The target is the antitoxin Xre/MbcA/ParS-like toxin-binding domain-containing protein from Andreprevotia.

Target sequence: MAHHLKILRIAQELDEQLADQPELRAELMMLAENAPHELLPWLNVVEHAESVLGDLHSAVAWFRNPESTLNGATPASLLYQPDGVELAQTILTKMQQKKRF

Starting minibinder: PPHLNIAAVFAASYLRWYEEKVREARRRGASGEELEELEEELRALRRRAERIIREAIEEYERERRRR

Predicted starting complex, target first:
């Protein structure tokens, strides 16, 4: 089973989209180089976002752009918070619940 | 040098982290079943990581040749 291979694909999409956000790109690069086990949960957040939003491009766009439930902060800004992964996953779960069946 | 993109750096770093995870499991005497599962996952990760790293190196070399 290749469960983690999708995670590497997500990292590629991040790299493609972050050219115009050099500070966020540098932060993720630092995690990738120095603490890959700390970056992995964030790649899982983007994977969850892909399942909610329907495609990977939109998932990375959600991660890097202002989020209304965060008063205009980006989900990426949660990298600096101890429970940031849990908060990001909660936002996604609530978005998923608001979709009609 | 493939310091060029997040995917290549993460692939190399995560592969090294996972290799150490397997070495630690061997040192603590993990079961043959646990080691087989870890090694199978390591082979899959290595294959994908090497492709990503190779592609990053090739892209870097193409950019250098344009100058």
């Amino acid at each position: 089973m290749a469960h983690h291979l999708k995670i590497l694909r997500i990292a590629q999409e991040l790299d493609e989209q972050l050219a115009d956000q050099p500070e966020l790109r540098a932060e993720l690069m630092m995690l990738a180089e120095n603490a890959p086990h700390e970056l992995l949960p964030w790649l899982n957040v983007v994977e969850h976002a892909e399942s909610v939003l329907g495609d990977l491009h939109s998932a990375v766009a959600w991660f890097r752009n202002p989020e209304s439930t965060l008063n205009g902060a980006t989900p990426a800004s949660l990298l600096y918070q101890p429970d940031g992964v849990e908060l990001a996953q909660t936002i996604l779960t609530k978005m998923q619940q608001k979709k009609r069946f | 040098p493939p310091h060029l993109n997040i995917a290549a750096v993460f692939a190399a770093s995560y592969l090294r982290w996972y290799e150490e995870k397997v070495r630690e499991a061997r040192r603590r005497g993990a079961s043959g079943e646990e080691l087989e599962e870890l090694e199978e996952e390591l082979r899959a990760l290595r294959r994908r990581a090497e492709r990503i790293i190779r592609e990053a190196i090739e892209e870097y070399e193409r950019e250098r040749r344009r100058r």

All structures and effects on binding described here are computational predictions, not measurements.

## Design 1: Asn5→Ser + Arg64→Leu

The binder's loop residue Asn5 grazes target Asp15 and Met29, while Arg64, in helix 2, has no stable contact with the target. The design ranks higher than the start and becomes the running best. Ser5 brushes the same residues and Leu64 stays off the interface, so the contacts do not explain the gain.

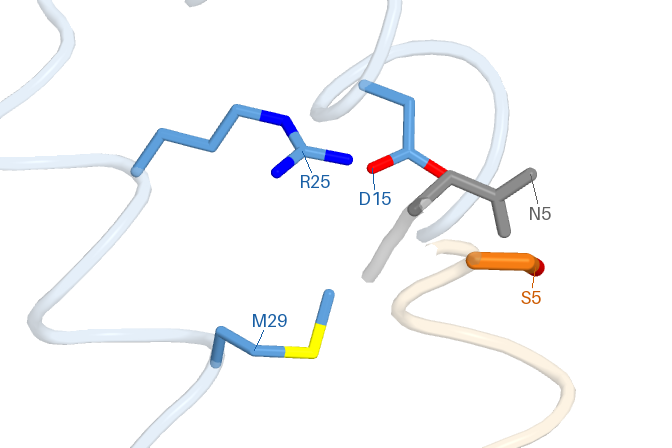
Asn5→Ser, with the old side chain in gray, the new in orange, and target Asp15, Arg25 and Met29 in blue. These views use one predicted model apiece and draw its polar contacts as dashes; the text counts only contacts that most of the models share.

## Design 2: Trp17→Thr + Glu41→Trp

Trp17, in binder helix 1, rests against target His37, and Glu41, in helix 2, just reaches target Met1. The pair is predicted to weaken binding and is dropped. Trp41 lies against target Met1 and His4, but Thr17 gives up His37 and binder Tyr14 loses target Pro36. The losses along helix 1 may outweigh the new packing.

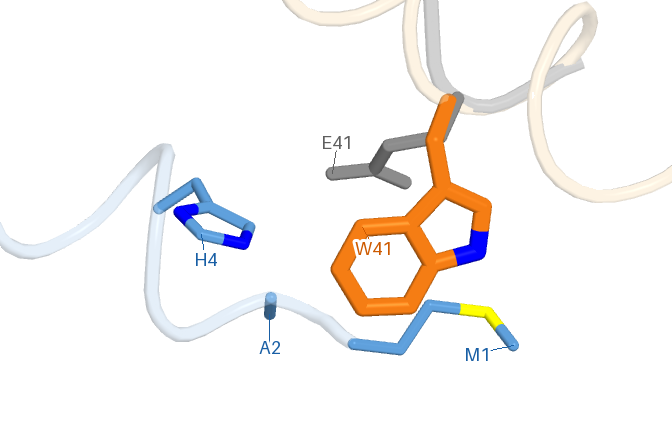
Glu41→Trp near target Met1 and His4, with the old binder overlaid on the new pose.

## Design 3: Glu41→Tyr + Glu59→His

Binder Glu41 skims target Met1, and Glu59 has no lasting partner on the target. The ranking is about unchanged, so the running best stays. Tyr41 packs against target His4 and hydrogen-bonds to it, while His59 remains unengaged. An added hydrogen bond need not improve a design.

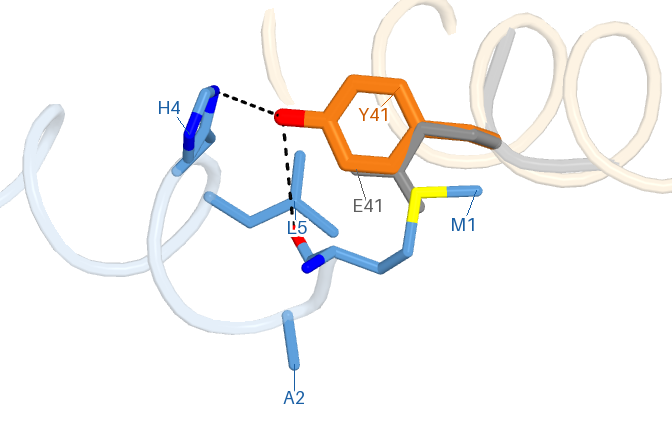
Glu41→Tyr in superimposed binders, beside target Met1, His4 and Leu5.

## Design 4: Leu4→Asp + Ile6→Gln

Binder Leu4 and Ile6 make backbone hydrogen bonds to target Arg25 and Asp15 respectively, and Ile6 also leans on Asp15 and Met29. This design ranks far lower and is discarded. Asp4 loses the Arg25 bond, whereas Gln6 keeps the old contacts and adds target Leu28. Both the lost bond and a polar amide among hydrophobic side chains are plausible costs.

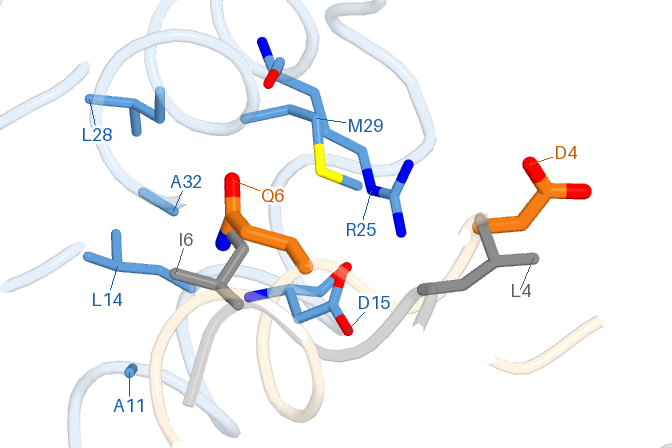
Leu4→Asp + Ile6→Gln with target Asp15, Arg25, Leu28 and Met29.

## Design 5: Trp17→Ser + Arg48→Glu

Binder Trp17 contacts target His37, and Arg48, in helix 2, lies against target Leu5. Predicted binding hardly moves, and neither mutation is kept. Ser17 hydrogen-bonds to target His37, and Glu48 touches target Leu5 and Leu8. Binder Tyr14 trades target Pro36 for a hydrogen bond to His4, while binder Ser13 loses its bond to target Glu33. Gains and losses may cancel.

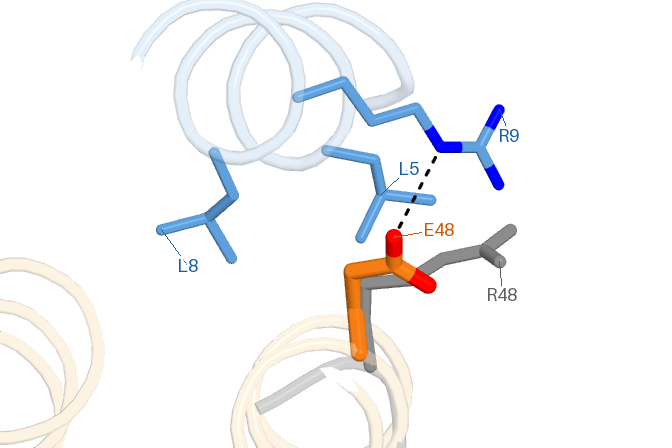
Arg48→Glu in superimposed binders, near target Leu5, Leu8 and Arg9.

## Design 6: Leu4→Glu + Trp17→Gln

In the running best, Leu4 has its backbone bond to target Arg25 and Trp17 meets target His37. The result ranks worse and is set aside. Glu4 keeps the bond and Gln17 gains one to His37, but binder Ser13 loses its bond to target Glu33 and binder Tyr14 leaves target Pro36. Design 5 tolerates those same losses, which casts suspicion on replacing Leu4.

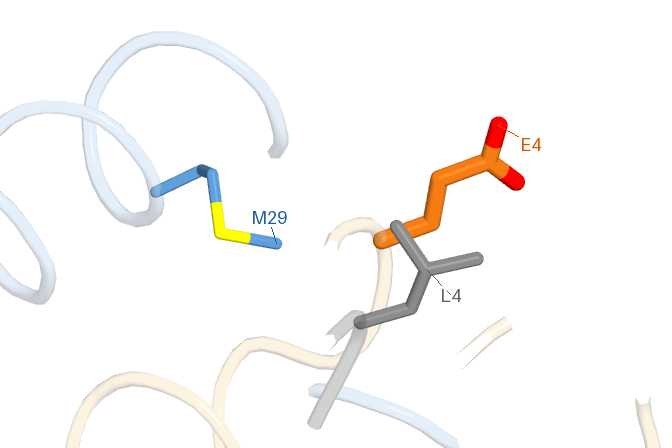
Leu4→Glu beside target Met29.

## Design 7: Glu41→Tyr + Arg48→Leu

On binder helix 2, Glu41 lightly touches target Met1 and Arg48 rests on target Leu5. The design ranks about level with the running best, which stands. Tyr41 again hydrogen-bonds to target His4, and Leu48 preserves the Leu5 contact. That contact apparently does not require a positive charge.

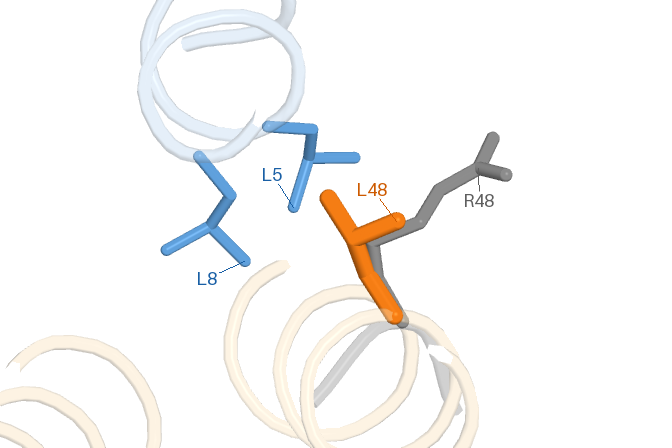
Arg48→Leu in superimposed binders, with target Leu5 and Leu8.

## Design 8: Phe10→Met + Arg51→Ile

Phe10, in binder helix 1, occupies a hydrophobic patch formed by target Ile7, Ala32, Pro36, Leu39, Leu40 and Leu43. Arg51, in helix 2, grazes target Leu5. The mutations are predicted to weaken binding greatly and are not adopted. Met10 gains target Leu8 but loses Ile7 and Leu40, and Ile51 makes no regular contact. Flexible methionine may fit the patch poorly, though removing Arg51 could also matter.

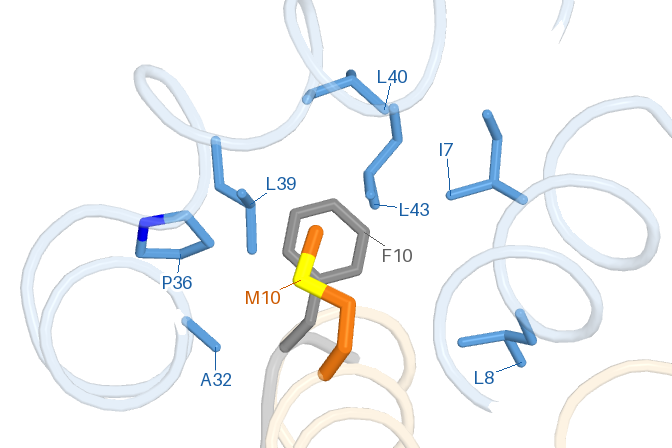
Phe10→Met among target Ile7, Leu8, Pro36, Leu39, Leu40 and Leu43.

## Design 9: Leu45→Phe + Arg48→Gln

Leu45, in binder helix 2, only just reaches target Met1 and His4, while Arg48 contacts target Leu5. This design ranks far higher, and both mutations enter the running best. Phe45 packs against target His4 and Leu8, Gln48 meets target His4 and Leu5, and binder Glu41 gains a hydrogen bond to His4. The larger ring probably fills space along the target's first helix, although its effect is not isolated. The gain comes despite binder Arg51 nearing the similarly charged target Arg9.

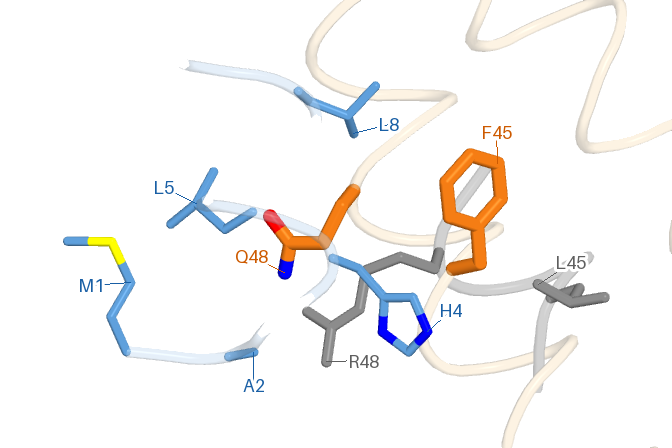
Leu45→Phe + Arg48→Gln with target Met1, His4, Leu5 and Leu8.

## Design 10: Phe10→Leu + Trp17→Val

Binder Phe10 covers the hydrophobic patch, and Trp17 now both touches and hydrogen-bonds to target His37. The ranking holds roughly steady, and the running best is retained. Leu10 contacts target Ala32 and Leu39, Val17 disengages, and binder Ile6 gains target Ala11 and Leu28. Neither aromatic ring seems essential, perhaps because nearby packing compensates.

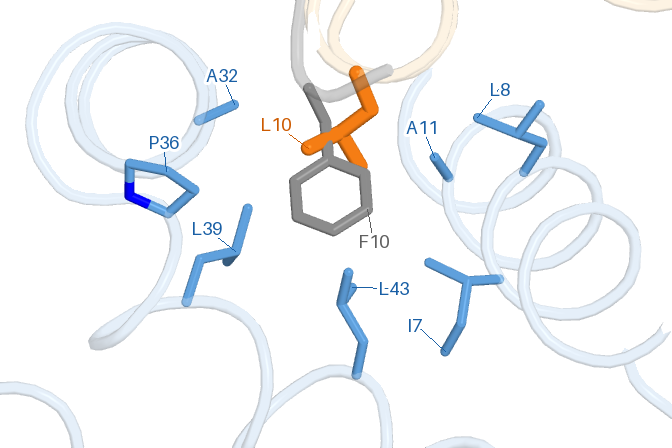
Phe10→Leu among target Ile7, Ala32, Pro36 and Leu39.

## Design 11: His3→Phe + Tyr14→Val

His3, in the binder's opening loop, brushes target Met29, and Tyr14, in helix 1, lies across target Pro36, His37 and Leu40. Predicted binding weakens sharply, so the pair is dropped. Phe3 finds no stable partner, and Val14 touches target His4 instead of the old site. Binder Phe10 also loses target Leu40. Valine is probably too short to stand in for tyrosine, but losing His3 may contribute.

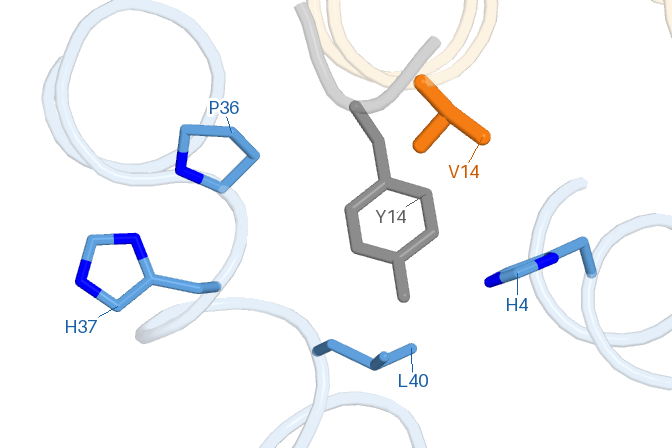
Tyr14→Val with target His4, Pro36, His37 and Leu40.

## Design 12: His3→Lys + Ala49→Leu

Binder His3 has only glancing contact with target Met29, as does Ala49, in helix 2, with target Leu8. The design ranks far worse and is not kept. Lys3 lies against target Arg25, bringing positive charges together, and Leu49 makes no sustained contact. Binder Ala7 loses its backbone bond to target Asp15. Charge repulsion could be responsible, as could extra bulk at position 49 shifting the helices.

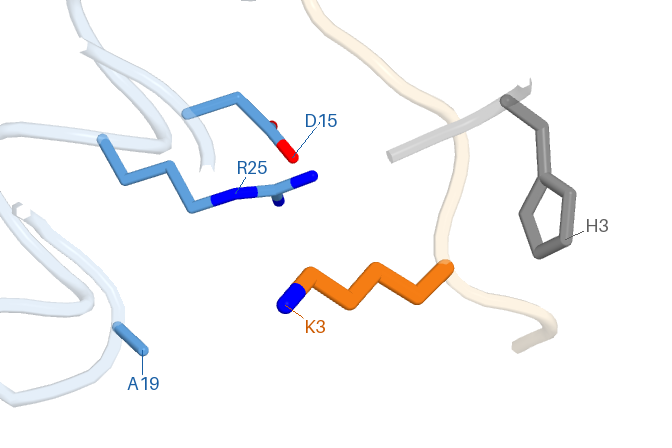
His3→Lys in superimposed binders, near target Asp15, Ala19 and Arg25.

## Design 13: Ala30→Glu + Gln48→Glu

Ala30 sits in a binder loop off the interface, and Gln48 contacts target His4 and Leu5. The combination ranks lower, leaving the running best in place. Glu30 stays unengaged, while Glu48 exchanges target His4 for Leu8, and helix 1 loses contacts with target His37 and Leu40. Since design 5 tolerates Glu48, any cost of that charge probably depends on its surroundings.

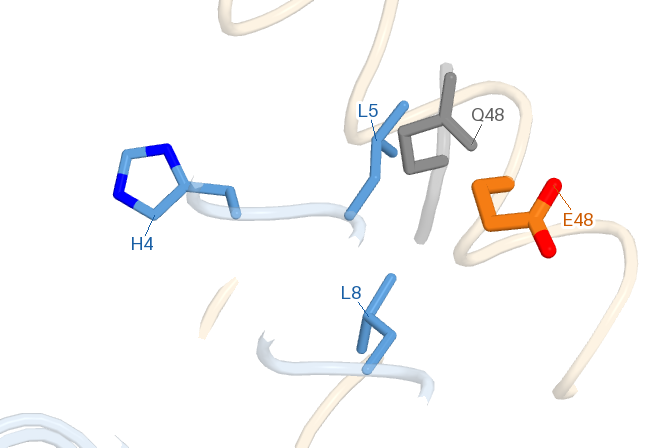
Gln48→Glu beside target His4, Leu5 and Leu8.

## Design 14: Ile6→Leu + Phe10→Ile

Binder Ile6 touches target Asp15 and makes a backbone bond to it, while Phe10 spans target Ile7, Leu8, Pro36, Leu39, Leu40 and Leu43. The pair is predicted to strengthen binding and is carried forward. Leu6 loses the bond but nestles among target Leu14, Asp15, Arg25, Leu28 and Met29. Ile10 contacts only target Ala11, and binder Tyr14 gains a hydrogen bond to the backbone of target Pro36. Helix 1 may settle differently, with broader packing at position 6 repaying the loss at position 10.

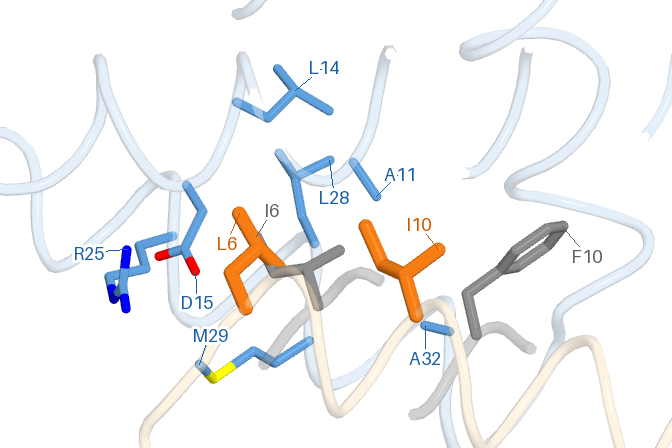
Ile6→Leu + Phe10→Ile with target Ala11, Leu14, Asp15, Arg25, Leu28 and Met29.

## Design 15: His3→Phe + Phe45→Leu

Binder His3 skims target Met29, and Phe45 rests on target His4 and Leu8. The design ranks worse and is discarded. Phe3 has no firm contact and Leu45 keeps the same partners, but binder Tyr14 shifts from target Pro36 to His4. The ring at position 45 may help keep Tyr14 in place, although the loop mutation confounds this reading.

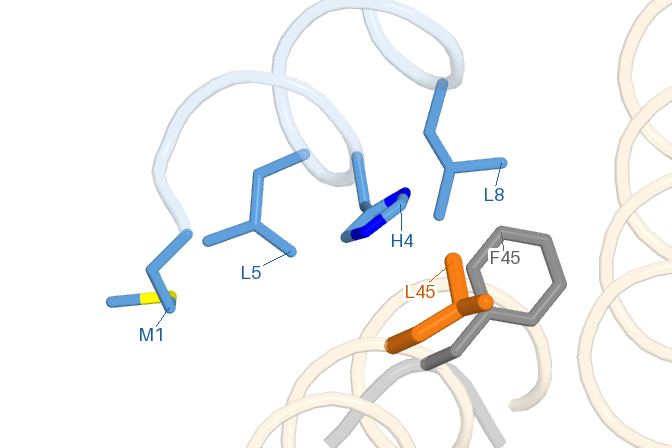
Phe45→Leu near target Met1, His4, Leu5 and Leu8.

## Design 16: Leu4→Asn + Val9→His

Binder Leu4 holds its backbone bond to target Arg25, and Val9, in helix 1, contacts target Met29 and Glu33. Binding is predicted to weaken, so neither mutation stays. Those contacts survive and His9 adds a hydrogen bond to Glu33, but binder Leu6 and Ser13 lose packing against target Arg25 and Ala32 respectively. The more polar replacements may disturb their neighbors' fit.

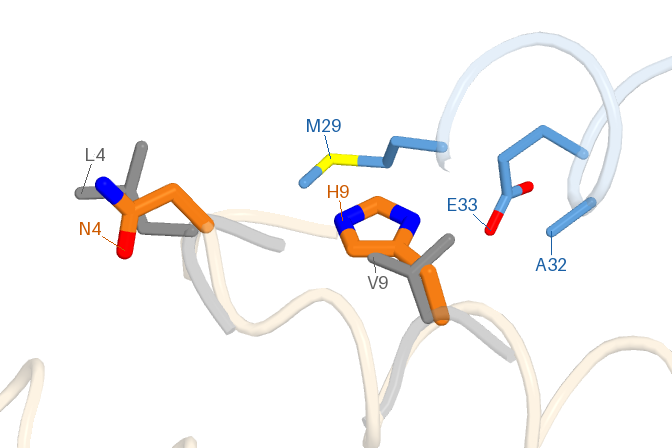
Leu4→Asn + Val9→His with target Met29, Ala32 and Glu33.

## Design 17: Ser13→Ala + Phe45→Leu

Ser13, in binder helix 1, touches target Ala32 and hydrogen-bonds to its backbone, while Phe45 meets target His4 and Leu8. This design ranks lower and is not adopted. Ala13 lacks the hydroxyl for that bond. Leu45 retains its partners, yet binder Tyr14 again leaves target Pro36 for His4. The repeated shift suggests a role for Phe45, and the lost bond may add to the cost.

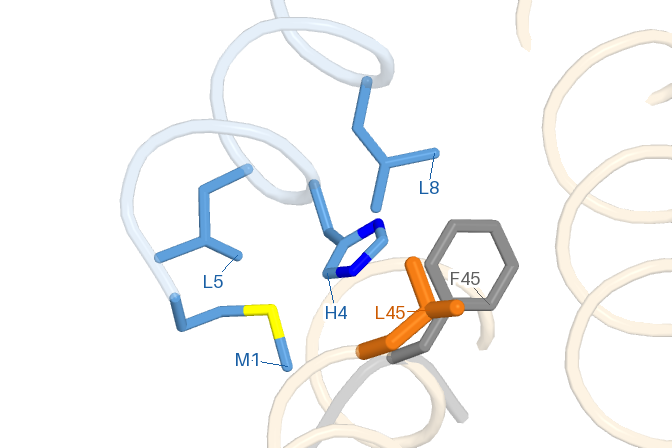
Phe45→Leu with target His4 and Leu8.

## What the predictions favor

The overall best is design 14, which ranks far higher than the start and has a confidently predicted interface. It carries Asn5→Ser + Ile6→Leu + Phe10→Ile + Leu45→Phe + Arg48→Gln + Arg64→Leu.

Final sequence: PPHLSLAAVIAASYLRWYEEKVREARRRGASGEELEELEEELRAFRRQAERIIREAIEEYERELRRR

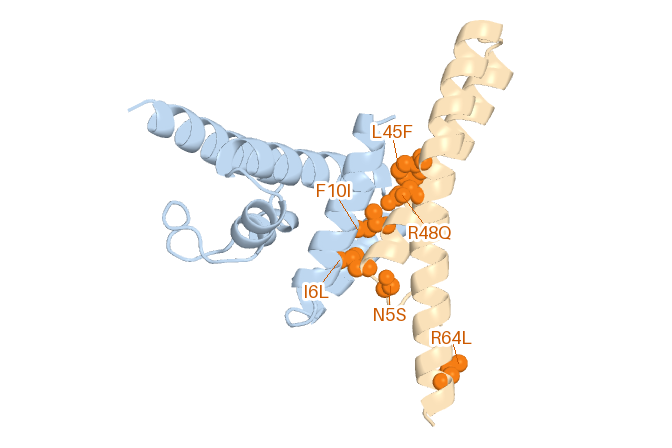
The final complex, with the target in pale blue, the binder in pale orange and side chains that differ from the start as orange spheres.

Because the mutations come in pairs, preferences at single positions are inferences. On binder helix 1, the predictions favor hydrophobic packing: leucine at 6 against target Leu14, Leu28 and Met29, valine at 9, and isoleucine at 10, where phenylalanine and leucine also serve. Serine at 13 and tyrosine at 14 supply hydrogen bonds to the target backbone, with the tyrosine also covering target Pro36, Leu40 and Leu43.

On helix 2, they favor an aromatic ring at 45 against target His4 and Leu8, accompanied by neutral glutamine at 48 and small alanine at 49. Binder positions 17 and 41 appear more tolerant, and added hydrogen bonds there bring no evident gain.

The predictions argue against polar or acidic replacements for binder Leu4, and against replacing His3, particularly with a positive charge beside target Arg25. They also disfavor designs with polar side chains at 6 or 9, methionine at 10, smaller residues at 13, 14 or 45, or added bulk at 49.